Tuning a minibinder against a TlpA family disulfide reductase

The surface this binder covers is mostly loop, with a few helical residues alongside. It includes an exposed tryptophan next to a cysteine and a proline, a cluster of aliphatic side chains, some backbone open to hydrogen bonding, and several arginines. It belongs to a TlpA family protein disulfide reductase from a Betaproteobacteria bacterium.

Target sequence: MRPLALAFAAAFLAACSPPLAERASLPRWQGESLADGTVLRFEASEGLVLVNVWATWCEPCRREMPSLEAAHRALAPKGIRVVGINIDRDALLAREHLRKLGLTFPNLSDPAQAIAREALGVAKLPTTIAIGRDGRVRWREESARDWSEPSRLAMIERSEAGGAP

Starting binder, 63 residues: MKEETKKELKKLVKIFKGFEINGPGGSQSTFESFLAFLKTDEKEKKIAEEHEEELKEIFEEEQ

Co-folded model of the target and the binder:
């Protein structure tokens, strides 16, 4: 959506922090599912999505993933999903890691890092990004967390209520 | 090790250091984590196993 009040302020946008009403589509992502190798496309969702960028060689990523699975299961009845973006160069290692830990949330393989770096601007691992149904980022967390902690689950649920970042 | 291999390893260090690894206690972008990154590829894993000390020097020197 373009801001309608907006042309009369344009001359000074570089000097101000203007309020922005921004609506953006979630970038069209596609990649191989780690579960079965089929191509998954990730588009606008019916609810908030937690996108987790991770790698098997990232120890803090691995350490937090059980809590992400717990969050996935707790939040699914509320229409909130967890999706992993794995940046390993070898998808087989990532698939084995998910299987070994019994992780069920969907994961895309991103070995060229096109989603992680180009679409999402991720430079820290792990990074978890909350994206609303409108495709807008609600927040990003650039460190490992316990995602199953009740106060954090409550914060995640409040993010869908339309809080702007 | 060969100069060509050293150049390739420097590129891999830059790729690895392009991500900051953050745990609850702070940054974990360590040489041990870089070794874990290399071990995800069979060829690089063998190099890491055979040349760890020289690899550590490259890792520490590379920005």
């Amino acid at each position: 959506m373009r801001p309608l009040a907006l042309a009369f302020a344009a001359a000074f946008l570089a000097a101000c922090s203007p309020p922005l009403a921004e609506r953006a589509s979630l970038p069209r992502w596609q990649g191989e599912s780690l579960a079965d190798g089929t191509v998954l496309r990730f588009e606008a969702s019916e609810g908030l999505v937690l996108v987790n960028v991770w790698a098997t060689w990232c120890e803090p990523c691995r350490r937090e993933m059980p809590s992400l699975e717990a969050a996935h299961r707790a939040l699914a009845p509320k229409g909130i999903r967890v999706v992993g973006i794995n940046i390993d160069r070898d998808a087989l290692l990532a698939r084995e890691h998910l299987r070994k830990l019994g992780l069920t949330f969907p994961n895309l393989s991103d070995p060229a890092q096109a989603i992680a770096r180009e679409a999402l601007g991720v430079a820290k691992l792990p990074t978890t990004i909350a994206i609303g149904r409108d495709g807008r980022v609600r927040w990003r967390e650039e460190s490992a967390r316990d995602w199953s902690e009740p106060s954090r689950l409550a914060m995640i649920e409040r993010s869908e209520a339309g809080g702007a970042p | 090790m060969k100069e060509e291999t050293k150049k390739e390893l420097k590129k891999l260090v830059k790729i690895f250091k392009g991500f900051e690894i953050n745990g609850p206690g702070g940054s974990q972008s360590t040489f041990e984590s870089f070794l874990a990154f290399l071990k995800t590829d069979e060829k690089e894993k063998k190099i890491a196993e055979e040349h760890e000390e020289e690899l550590k020097e490259i890792f520490e020197e590379e920005q």

All structures and binding effects here are computed, and none has been checked by experiment.

At the start, the binder's loop after helix 1 runs along the target's Ala123 to Leu125, while helix 2 and the residues following it meet the target's Trp57 and Arg89. Every mutation is in the binder, and each mutant is built on and compared with the working design, meaning the best one so far.

1. With Asn22Trp, Gln28Trp, Phe37Leu and Glu44Asn, the binder is predicted to end up binding worse. Trp22 keeps its backbone pairing with the target's Leu125 and Ala144 but drops the hydrogen bond to Glu142, while Trp28 spreads over target residues Glu59, Pro60 and Arg63. Leu37 still reaches the target's Trp57 but not Arg89, which also loses its salt bridge from binder position 44 and its hydrogen bond from Thr40. The added aromatic surface probably fails to pay for those losses.

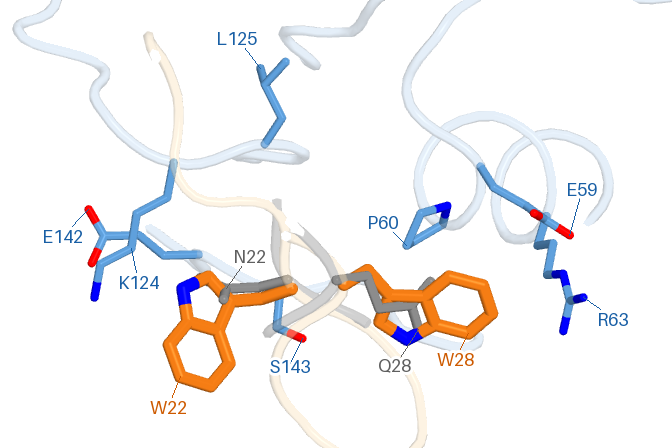
Asn22Trp and Gln28Trp near the target's Pro60, Lys124 and Leu125, with old side chains gray, new ones orange and target residues blue. Here and below, any dashes link polar atoms that lie close in one sampled model; the text goes by what most predictions agree on, which may be fewer bonds.

2. Engineered into the working design, Ile21Val, Asn22Glu, Gln28Phe and Ala36Ser loosen predicted binding sharply. The complex cannot be modelled reliably, so only the old contacts offer clues. The binder's Ile21 lies against the target's Trp57 and Pro60, and valine offers them one carbon less. Glu22 also cannot donate a side-chain hydrogen bond to the target's Glu142 backbone as asparagine can.

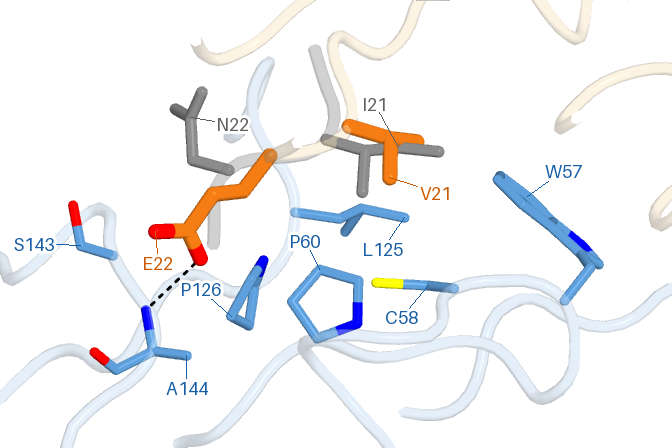
Asn22Glu and Ile21Val with the target's Trp57, Pro60 and Leu125.

3. Leu12Met and Gln28Leu vs. the working design: weaker predicted binding. In helix 1, Met12 only grazes the target's Arg89, as leucine did, and in the loop Leu28 rests on the target's Pro60, as glutamine did. The contacts leave this decline unexplained.

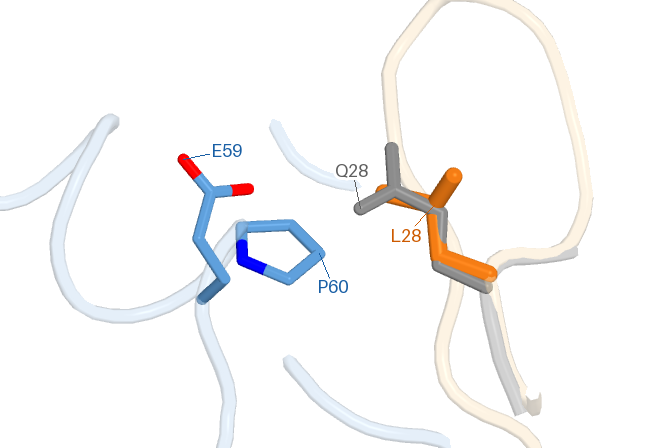
Gln28Leu beside the target's Glu59 and Pro60.

4. As for Phe37Leu with Leu38Tyr, the binder is predicted to bind far worse, and its placement becomes uncertain. Both positions are in helix 2, where Phe37 contacts the target's Trp57 and Arg89 and Leu38 just brushes Arg89. An aromatic face suits both an indole and a guanidinium group, so losing it is a plausible cost, although Tyr38 may contribute.

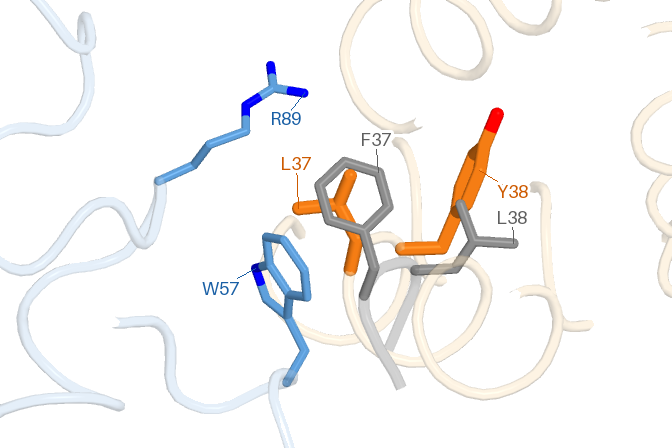
Phe37Leu and Leu38Tyr with the target's Trp57 and Arg89.

5. Introducing Phe16Val and Thr40Ile weakens modelled binding. Val16, in helix 1, still touches the target's Trp57. In the loop after helix 2, Thr40 had contacted the target's Trp57 and Leu93 and hydrogen bonded to Arg89, whereas Ile40 has no hydroxyl and only skims Arg62. The binder's Phe37 also lets go of Arg89. New contacts elsewhere, such as binder Ile15 against Arg89, apparently do not compensate.

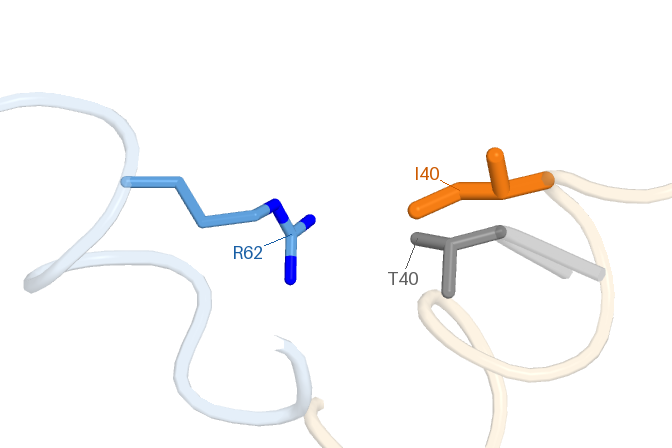
Thr40Ile near the target's Arg62, with the old binder laid onto the new pose.

6. Phe16Tyr, Asn22Glu, Ala36Ser and Ile47Leu vs. the working design: much weaker in the prediction, with no dependable model of the complex. Tyr16 and Ser36 add hydroxyls where nonpolar side chains met the target's Trp57, and Glu22 brings negative charge near the target's Glu142. Ile47, in helix 3, had no lasting target contact. Asn22Glu and Ala36Ser also appear together in mutant 2, so their effects cannot be separated.

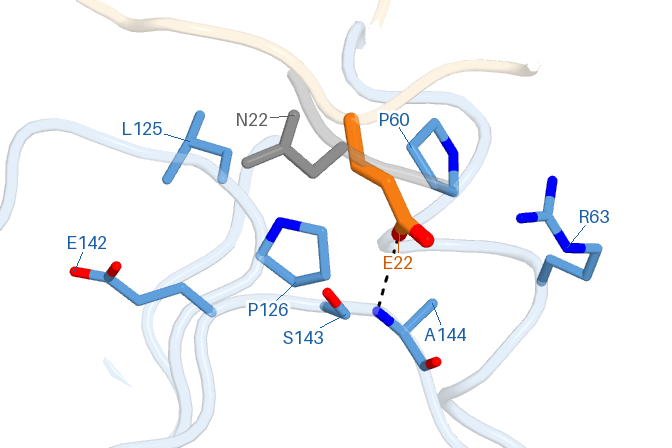
Asn22Glu with the target's Leu125, Glu142, Ser143 and Ala144.

7. With Phe37Leu and Glu44Leu, the binder ends up far worse in predicted binding. There is no trustworthy pose, but both original side chains engage the target's Arg89, one through its ring and the other, from helix 3, through a salt bridge. Leucine can supply neither. As in mutant 1, stripping partners from this arginine looks costly.

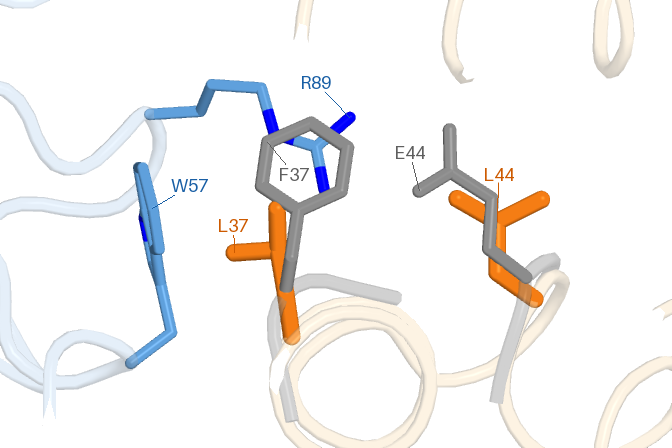
Phe37Leu and Glu44Leu overlaid on the earlier pose, by the target's Trp57 and Arg89.

8. Built into the working design, Leu12Gln, Phe19Ile, Ile21Val and Asp41Phe greatly loosen computed binding and leave the pose unresolved. The binder's Phe19 sits among the target's Ile87, Gln113, Arg117, Val122, Ala123 and Leu125. A shorter, beta-branched isoleucine may fill that pocket poorly, and Val21 trims the neighboring hydrophobic contact. Leu12 and Asp41 were only marginally in touch with the target's Arg89.

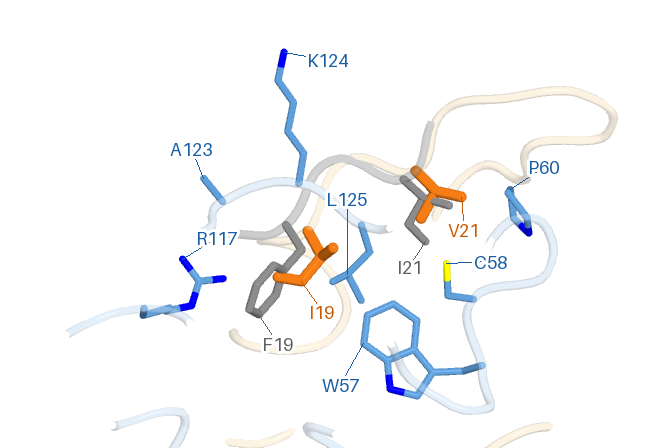
Phe19Ile and Ile21Val with the target's Trp57, Pro60, Arg117 and Leu125.

9. Gly18Glu, Phe19Glu, Glu20Asp and Ser33Asn vs. the working design: far weaker predicted binding, without a credible pose. The clearest suspect is Glu19, which would put a carboxylate into a largely nonpolar pocket. The binder's backbone on either side also makes hydrogen bonds, from Gly18 to the target's Arg117 and from Glu20 to Ala123 and Leu125, and these could be disturbed. Ser33 had only a glancing contact with the target's Trp57.

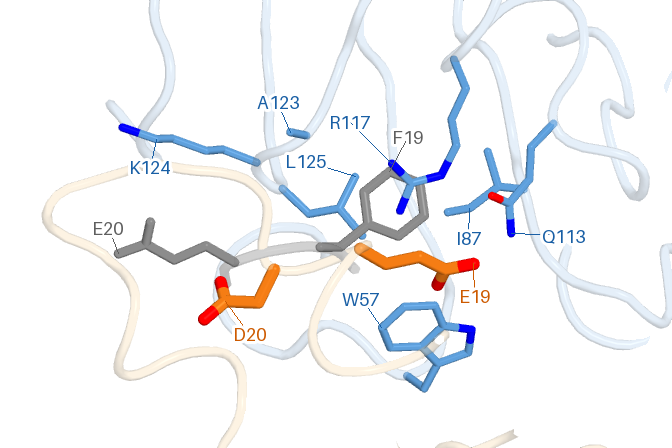
Phe19Glu and Glu20Asp overlaid on the earlier pose, near the target's Ile87, Ala123 and Leu125.

10. As for Glu20Phe and Gly23Phe, predicted binding ends up far worse, and the binder has no convincing position. Glu20 lies along the target's Lys124, a natural neighbor for an acid, and the backbone of Gly23 hydrogen bonds to the target's Ser143. Glycine allows turns that other residues resist, so a bulky ring there may distort the loop.

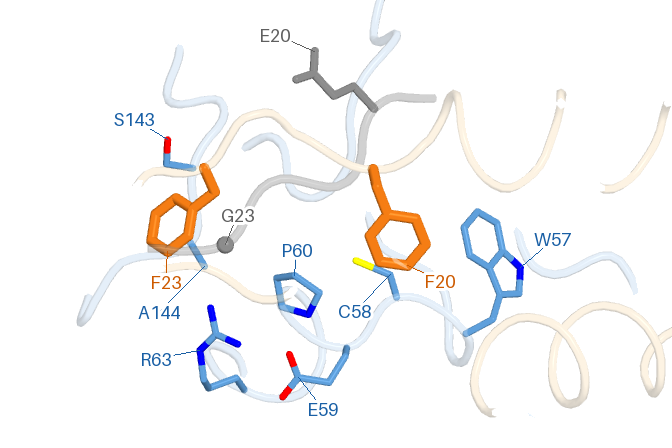
Glu20Phe and Gly23Phe, drawn with target residues including Trp57, Pro60 and Ser143.

11. Engineered into the working design, Gly18Ser and Phe19Met tighten predicted binding. At the end of helix 1, Ser18 hydrogen bonds to the target's Arg117, which glycine reached through its backbone. Met19 keeps the nonpolar contacts with the target's Ile87, Val122, Ala123 and Leu125, though not those with Gln113 and Arg117, and the binder's Ile21 now reaches Cys58. A flexible, unbranched side chain may settle into the pocket more easily, but neither mutation is tested alone. Both carry forward.

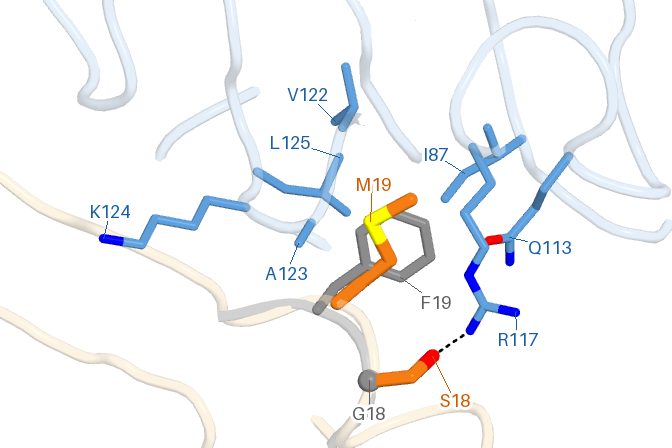
Phe19Met and Gly18Ser with the target's Ile87, Arg117, Val122 and Leu125.

12. Thr5Val, Ser18Gly, Asn22Arg and Thr30Asn vs. the working design: stronger predicted binding. Arg22 gives up the hydrogen bond to the target's Glu142 backbone, keeps the backbone pairing with Leu125, and lies against Lys124, presumably using its long aliphatic stem. The restored Gly18 again bonds to the target's Arg117 through its backbone, so serine is not required. Positions 5 and 30 make no steady contact before or after. The source of the gain is unclear, and all four mutations enter the working design.

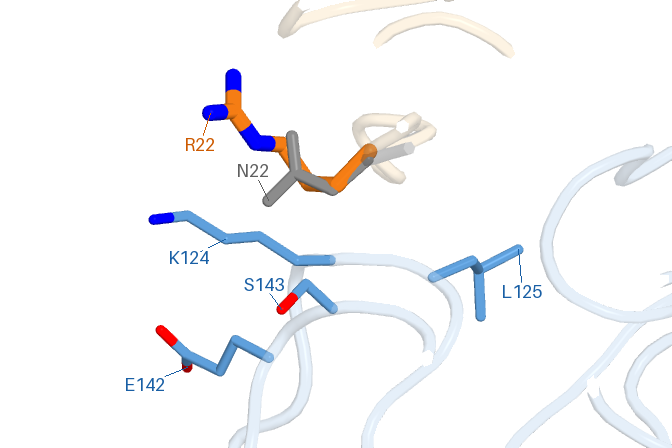
Asn22Arg beside the target's Lys124, Leu125 and Glu142.

13. With Glu20Asn and Arg22Tyr, the binder is expected to bind far worse, and no reliable complex emerges. Both positions pair with the backbone of the target's Leu125. Those bonds need no particular side chain in principle, but removing an acid and adding a rigid ring near the target's Lys124 may unsettle the loop that presents them.

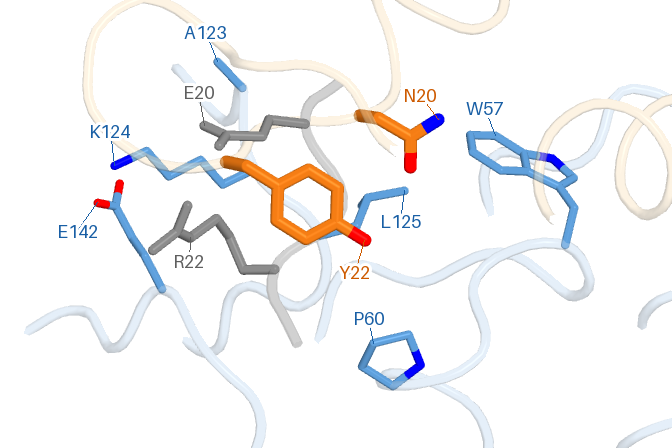
Arg22Tyr and Glu20Asn overlaid on the earlier pose, by the target's Ala123, Lys124 and Leu125.

14. Added to the working design, Ala36Leu and Leu38Phe strengthen modelled binding. Leu36 keeps alanine's contact with the target's Trp57 while offering a larger nonpolar side chain, and Phe38 gains a backbone hydrogen bond to Arg89. The binder's Leu12 now rests against Arg89 too. Its Thr40 trades the target's Trp57, Leu93 and the Arg89 hydrogen bond for packing against Arg89 and Asp90. This suggests helix 2 seats itself a little differently, and both mutations are kept.

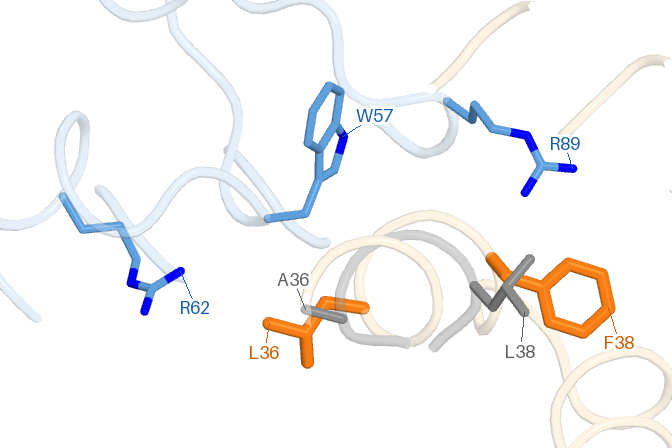
Ala36Leu and Leu38Phe with the target's Trp57, Arg62 and Arg89.

15. Glu20Met and Leu36Trp vs. the working design: much weaker computed binding, with the pose in doubt. Tryptophan may be too big for the space leucine occupies against the target's Trp57. However, Met20 also removes the acid from the loop that pairs with the target's Ala123 and Leu125, so this does not establish a size limit at position 36.

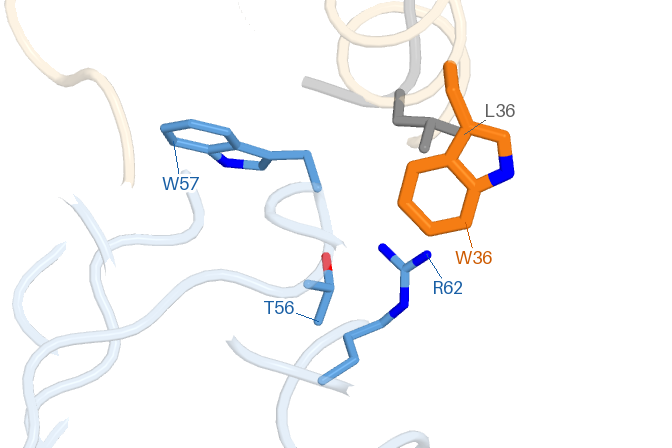
Leu36Trp overlaid on the earlier pose, near the target's Thr56, Trp57 and Arg62.

16. As for Leu12Gln, Glu20Lys, Ile21Leu and Glu44Asp, the binder ends up binding far worse in the prediction and cannot be placed reliably. Lys20 would bring like charge near the target's Lys124, and Leu21 changes the shape presented to Trp57, Cys58 and Pro60. At the target's Arg89, Gln12 makes a nonpolar contact polar and Asp44 shortens the salt-bridging side chain. Any of these could matter.

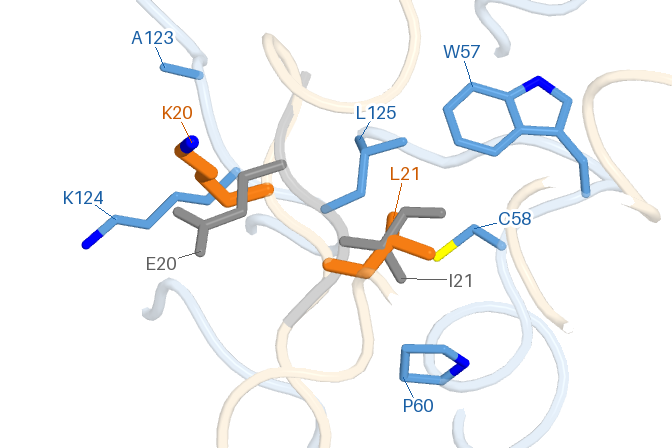
Ile21Leu and Glu20Lys with the target's Trp57, Cys58, Pro60 and Lys124.

17. Put into the working design, Ile15Asn and Thr40Glu loosen predicted binding substantially. Asn15, in helix 1, loses isoleucine's faint contact with the target's Gln113. Glu40 might seem a good partner for the target's Arg89, yet it leaves Arg89 and Asp90 and only brushes Thr56 and Trp57. The binder's Phe38 loses its hydrogen bond to Arg89, Met19 loses Gln113, and Arg22 sits close to the like-charged Lys124 of the target. The disturbance seems to spread across the interface.

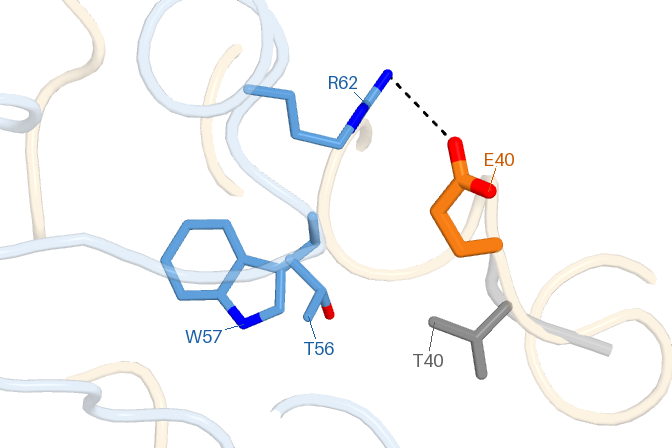
Thr40Glu near the target's Thr56, Trp57 and Arg62, with the old binder laid onto the new pose.

18. Glu20Phe and Ile21Val vs. the working design: far weaker predicted binding, and no well-defined complex. The pair removes the acid near the target's Lys124 and shrinks the side chain covering Trp57, Cys58 and Pro60. Every mutant that changes either binder position fares far worse, although neither is ever changed alone.

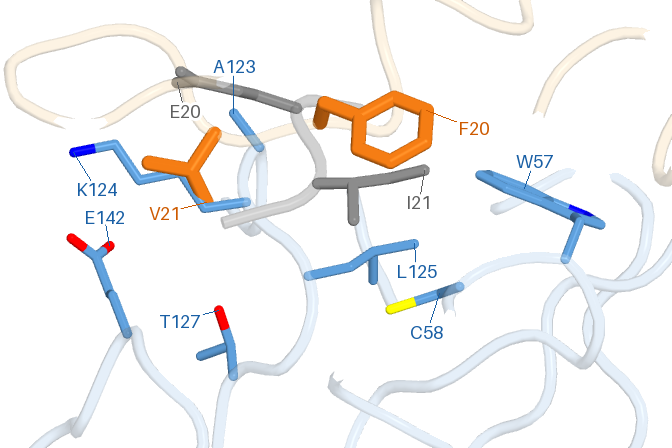
Ile21Val and Glu20Phe overlaid on the earlier pose, by the target's Trp57, Cys58 and Lys124.

The best design overall is mutant 14, which carries Thr5Val, Phe19Met, Asn22Arg, Thr30Asn, Ala36Leu and Leu38Phe relative to the start. It is predicted to bind far better than the starting binder, and its interface is modelled with confidence.

Final sequence: MKEEVKKELKKLVKIFKGMEIRGPGGSQSNFESFLLFFKTDEKEKKIAEEHEEELKEIFEEEQ

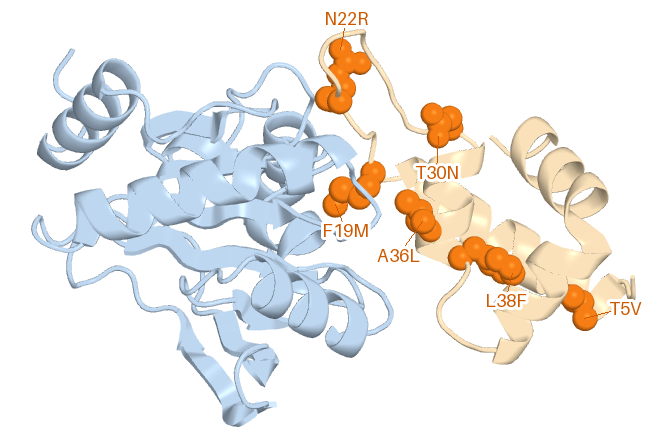
The final complex, with the target pale blue, the binder pale orange and side chains that differ from the start as orange spheres.

So what does this target want? With the caveat that mutations always come in groups, the predictions favor a binder loop whose backbone at positions 20 and 22 pairs with the target's Ala123 and Leu125. That loop does best with methionine at 19 in the pocket by the target's Ile87 and Val122, glutamate at 20, and isoleucine at 21 over Trp57, Cys58 and Pro60. Arginine works at 22, with glycine at 18 and 23.

The predictions also favor nonpolar cover for the target's Trp57 from the binder's Phe16, Leu36 and Phe37. The target's Arg89 is best surrounded by the binder's Leu12, Phe37 and Thr40, a backbone hydrogen bond from Phe38, and a salt bridge from Glu44. The changes to avoid are charge in the position 19 pocket, replacing Glu20, Ile21 or Thr40, hydroxyls at positions 16 and 36, and taking the aromatic ring or the acid away from the target's Arg89.